# Nanobody design against a TraR/DksA family regulator

The target is a TraR/DksA family transcriptional regulator from Candidatus Yanofskybacteria, possibly one domain of it: MPTNIREILRAKLAQTNDEIKRARGELPAQTNRLDPASRAAEMERRNKVAADLNRLAAQDKGIRLALEKVEDDTYGICRDCGGPISPARLAALPWAILCITCQEKQDK

The starting nanobody, numbered sequentially along its chain, is: EVQLQASGGGLVQAGGSLRLSCAASRSVSSIYRIGWYRQAPGKQRELVASILNTGNTYYPDSVKGRFAISRDNAENTVYLQMNSLKPEDTAVYYCNTGPNVDSGFWGQGTQVTVSS

All structures and effects on binding described here are computed predictions, not laboratory measurements.

## 1. Y32M, S50K, T57S and P99A

The starting nanobody, our first template, has no reliable placement on the target, so Tyr32 (CDR1), Ser50 and Thr57 (CDR2) and Pro99 (CDR3) have no assignable contacts. Replacing all four is predicted to be deleterious. The variant also lacks a dependable pose, leaving the cause unclear, and is discarded.

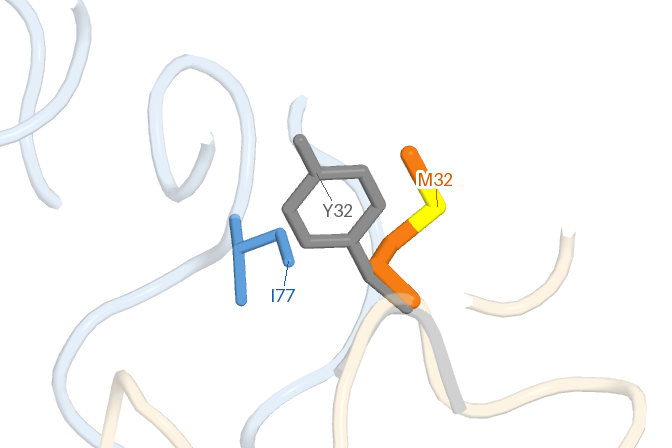
Y32M near target Ile77, with the old binder laid onto the new pose; close-ups show the old side chain in gray, the new in orange and target residues in blue. The close-ups each come from a single predicted structure, whose polar contacts are dashed; the discussion ignores those that don't recur across predictions.

## 2. Y58Q

Tyr58 in CDR2, also without a defined partner, becomes a smaller, polar glutamine. The variant is inferior by the score and is dropped. Its placement remains uncertain, so no contact accounts for the loss.

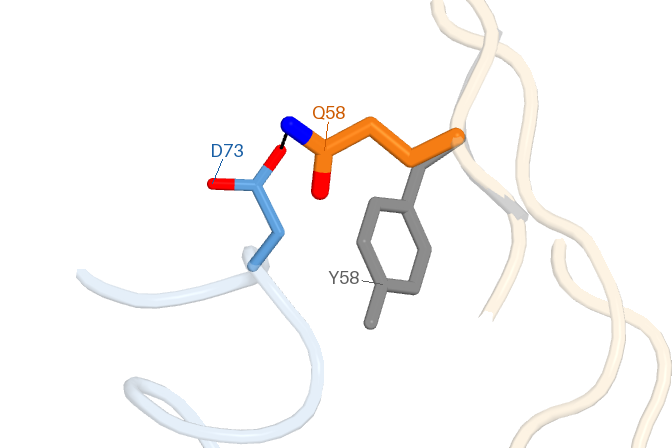
Y58Q near target Asp73, with the old binder laid onto the new pose.

## 3. T97H

Histidine replaces Thr97 in CDR3, which has no established contact. The substitution is predicted to be neutral, and the template stands. With the nanobody still unplaced, this says little about how histidine would behave in an interface.

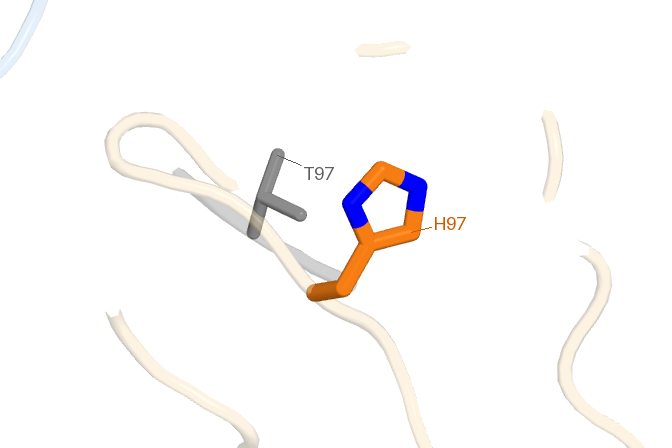
T97H, with no target residue close enough to draw.

## 4. Y58W

Tyr58, still without a known partner, is exchanged for tryptophan. This variant is superior by the score and becomes the template.

A defined pose emerges, with Trp58 resting on target Cys81, Gly83 and Pro84. Glycine leaves the backbone exposed and proline offers a nonpolar ring, so the broad indole probably covers this loop better than tyrosine or glutamine can.

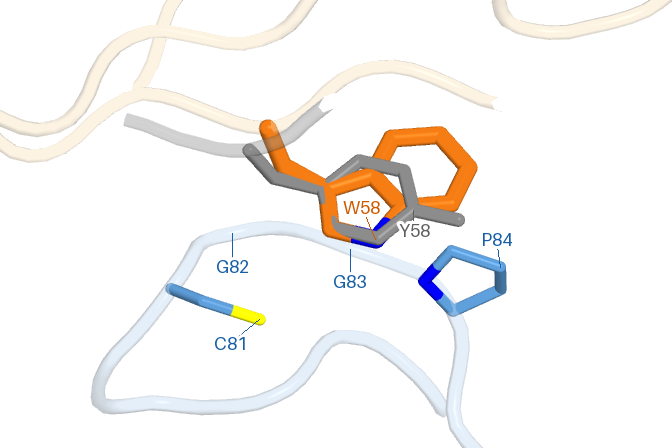
Y58W with target Cys81, Gly82, Gly83 and Pro84.

## 5. P99F

Pro99 in CDR3 lies against target Ile77 and is changed to phenylalanine. The predicted effect is neutral, so proline stays.

Phe99 keeps the Ile77 contact, reaches target Gly76 and Pro84, and forms a backbone-to-backbone hydrogen bond with target Asp73. Losing proline's rigidity may offset these additions; more contacts need not make a better design.

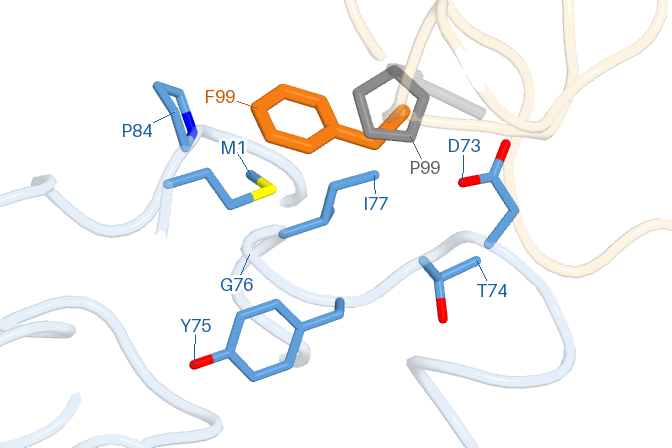
P99F with target Met1, Asp73, Thr74, Tyr75, Gly76, Ile77 and Pro84.

## 6. R33F

Phenylalanine replaces Arg33 in CDR1, another residue that leans on target Ile77. The substitution is predicted to be strongly beneficial and is carried forward.

Phe33 packs against both Ile77 and Gly82. An uncharged ring plausibly suits this nonpolar patch better than arginine, whose charge is costly to shield from water. Nearby, the nanobody's Ser50 no longer packs against Gly82, though it hydrogen-bonds to that residue's backbone in the new template.

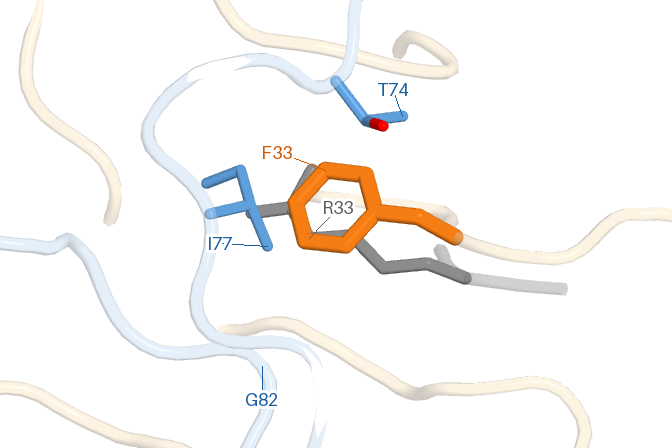
R33F with target Thr74, Ile77 and Gly82.

## 7. Y32W, L52K, T97S and N100S

In the template, Tyr32 contacts target Thr74, and Leu52 in CDR2 covers Asp80, Cys81 and Gly82. In CDR3, Thr97 grazes target Asp72 through Thr74, while Asn100 hydrogen-bonds to the Tyr75 backbone. With all four replaced, the variant is far inferior by the score and is rejected.

No reliable pose survives. Putting a charge in place of leucine and shortening the asparagine are both plausible causes, but their effects cannot be separated.

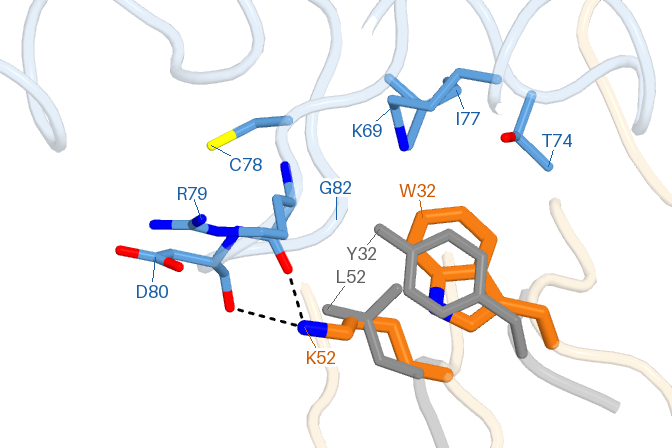
L52K and Y32W with target Lys69, Thr74, Ile77, Cys78, Arg79, Asp80 and Gly82.

## 8. Y32R, S50M, G98S and V101T

Tyr32 sits on target Thr74 and Ser50 bonds to the Gly82 backbone; in CDR3, Gly98 brushes target Asp73 and Val101 packs against it. Changing them together is predicted to be strongly deleterious, and the template is kept.

The nanobody again loses its defined position. Methionine lacks serine's hydroxyl and needs more room, which may contribute, although any of the four substitutions could be responsible.

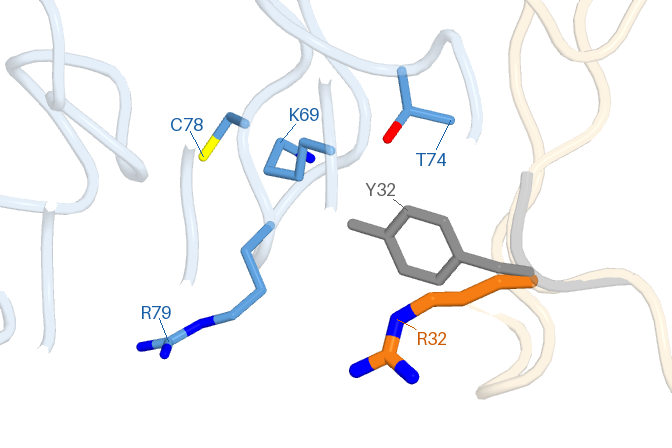
Y32R with target Lys69, Thr74, Cys78 and Arg79, the variant laid onto the template's pose.

## 9. N100I

Here Asn100, the hydrogen-bond partner of the target's Tyr75 backbone, alone becomes isoleucine. By the score the result is far inferior, so asparagine is retained.

Ile100 touches target Met1 and Asp73, but its hydrocarbon side chain cannot form a hydrogen bond. The new packing appears to be a poor trade for that polar link.

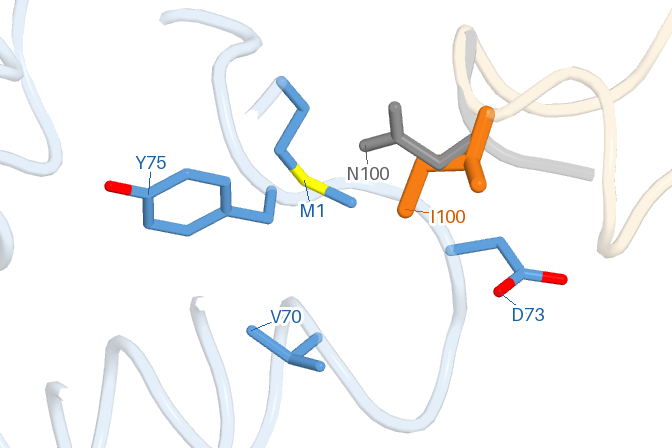
N100I with target Met1, Val70, Asp73 and Tyr75.

## 10. S50G

Glycine removes the side chain of Ser50, which hydrogen-bonds to the backbone of target Gly82. This small substitution is predicted to be strongly deleterious and is not adopted.

The bond disappears, the pose shifts, and Gly50 only skims target Ile77. The hydroxyl probably helps hold the nanobody in register, and glycine may also loosen the local backbone.

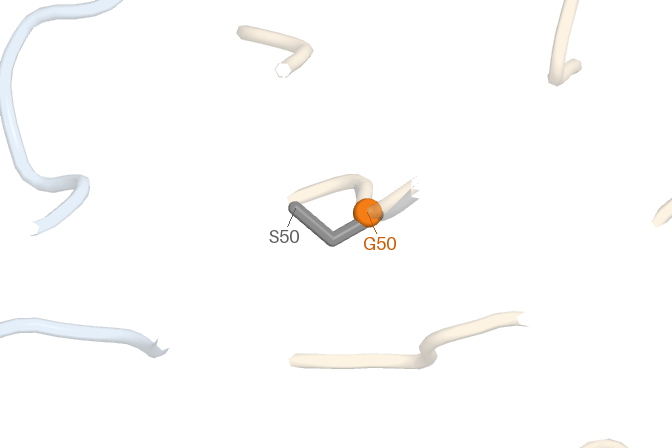
S50G, with the old binder laid onto the new pose and no target residue close enough to draw.

## 11. Y32G, F33V, L52Q and P99Y

All four original residues make packing contacts with the target: Tyr32 with Thr74, Phe33 with Ile77 and Gly82, Leu52 with Asp80 through Gly82, and Pro99 with Ile77. The variant proves far inferior by the score and is set aside.

It has no dependable placement. Shrinking two aromatic residues and making position 52 polar may strip away too much nonpolar surface, but no single substitution can be blamed.

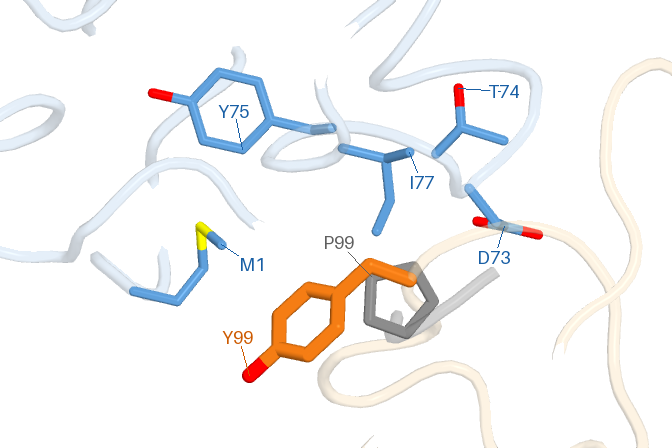
P99Y with target Met1, Asp73, Thr74, Tyr75 and Ile77, the variant laid onto the template's pose.

## 12. N100Y

Tyrosine, large but capable of hydrogen bonding, replaces Asn100 at its link to the target's Tyr75 backbone. The predicted effect is strongly deleterious, leaving the template unchanged.

Tyr100 packs against target Met1 and Tyr75 without restoring the bond, and the nanobody's Tyr32 loses contact with Thr74. Together with N100I, this suggests that the site needs a compact polar group at the right distance.

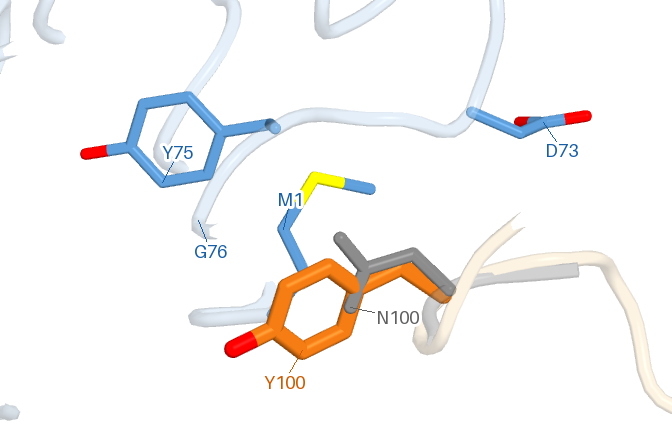
N100Y with target Met1, Asp73, Tyr75 and Gly76.

## 13. N53S

Asn53 in CDR2, which makes no persistent contact with the target, becomes serine. The variant is about level with the template by the score and does not replace it. Ser53 is equally unengaged, which probably explains the tolerance.

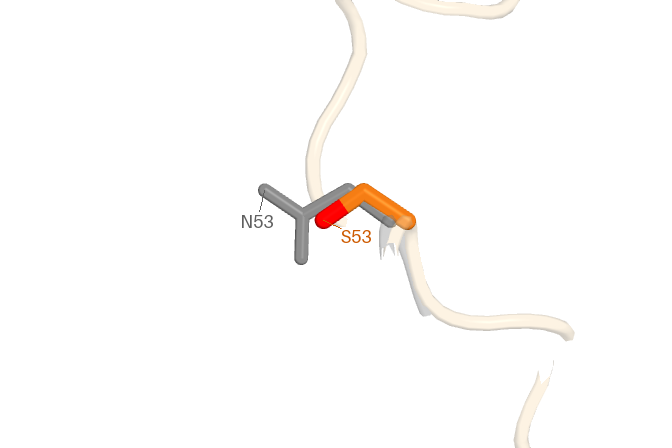
N53S, with no target residue close enough to draw.

## 14. F33L, S50V, N56K and P99T

Phe33 and Pro99 both rest on target Ile77, with Phe33 also reaching Gly82. Ser50 and Asn56, both in CDR2, hydrogen-bond to the backbones of target Gly82 and Asp80, respectively. Substituting all four is predicted to be strongly deleterious, and none of the changes is kept.

The pose becomes uncertain. Disturbing two hydrogen bonds and the packing around Ile77 at once is a likely explanation, though each residue's share is unknown.

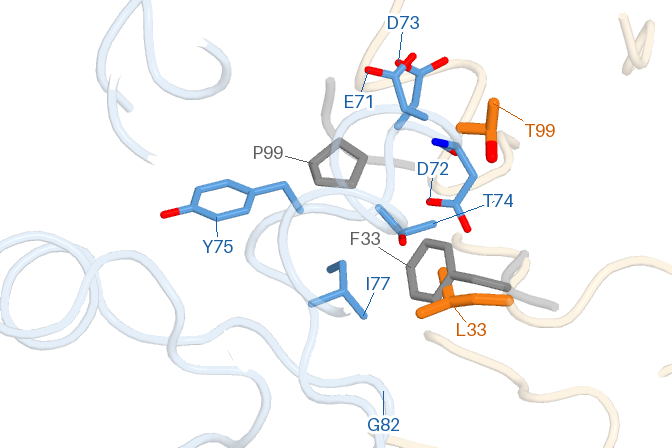
F33L and P99T with target Glu71, Asp72, Asp73, Thr74, Tyr75, Ile77 and Gly82, the variant laid onto the template's pose.

## 15. Y32P

Proline takes the place of Tyr32, which lies against target Thr74. The change is predicted to be neutral, and the template stays.

Pro32 packs instead against Asp72, in a target helix. The tyrosine's contact therefore seems replaceable, and its loss is unlikely to be the main cost of N100Y.

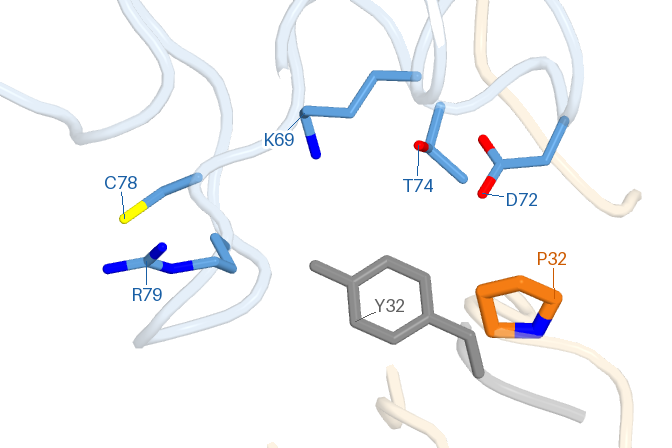
Y32P with target Lys69, Asp72, Thr74, Cys78 and Arg79.

## 16. Y32P, N53S, T54S and T97H

Tyr32 contacts target Thr74, Asn53 and Thr54 in CDR2 have no steady partners, and Thr97 lightly touches target Asp72 through Thr74. Their combined replacement is superior by the score and becomes the template.

His97 hydrogen-bonds to target Asp73 and packs against it, while Pro32 just grazes Asp72 and neither serine engages the target. Histidine can reach farther than threonine to donate a hydrogen bond, making it a plausible source of the gain. However, T97H was neutral alone, before a pose existed, and no variant isolates it in this background.

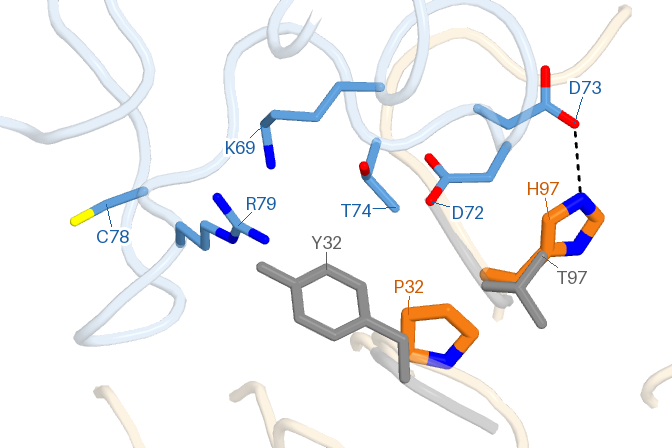
T97H and Y32P with target Lys69, Asp72, Asp73, Thr74, Cys78 and Arg79.

## What the target wants from a binder

The best design, variant 16, has the sequence: EVQLQASGGGLVQAGGSLRLSCAASRSVSSIPFIGWYRQAPGKQRELVASILSSGNTWYPDSVKGRFAISRDNAENTVYLQMNSLKPEDTAVYYCNHGPNVDSGFWGQGTQVTVSS

It carries Y32P, R33F, N53S, T54S, Y58W and T97H. It is far superior to the start by the score, and its interface is predicted with moderate confidence.

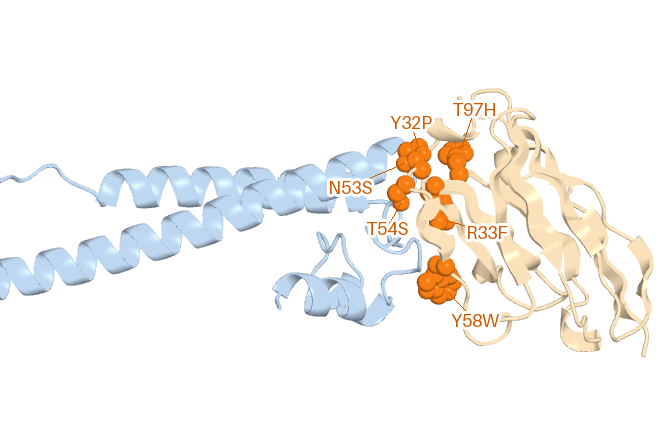
The final complex, with the target in pale blue, the nanobody in pale orange and side chains that differ from the start as orange spheres.

The predictions favor covering the target's loop from Asp73 to Pro84 with nonpolar side chains while pairing its exposed backbone with small polar ones. The clearest preferences are for aromatic rings: Trp58 over target Cys81 through Pro84, and Phe33 against Ile77. Leu52 adds packing over target Asp80 through Gly82, and Pro99 over Ile77, where phenylalanine does about as well.

Among the nanobody's polar residues, the predictions favor keeping Ser50 and Asn100 for their bonds to the Gly82 and Tyr75 backbones. Asn56 bonds to the Asp80 backbone, and His97 and Val101 engage target Asp73, although their individual value in this interface, like that of Leu52, is untested. Positions 32 and 53 tolerate proline and serine, respectively.

The predictions argue against arginine at position 33, glycine at 50, isoleucine or tyrosine at 100, and replacing several of the main contact residues at once.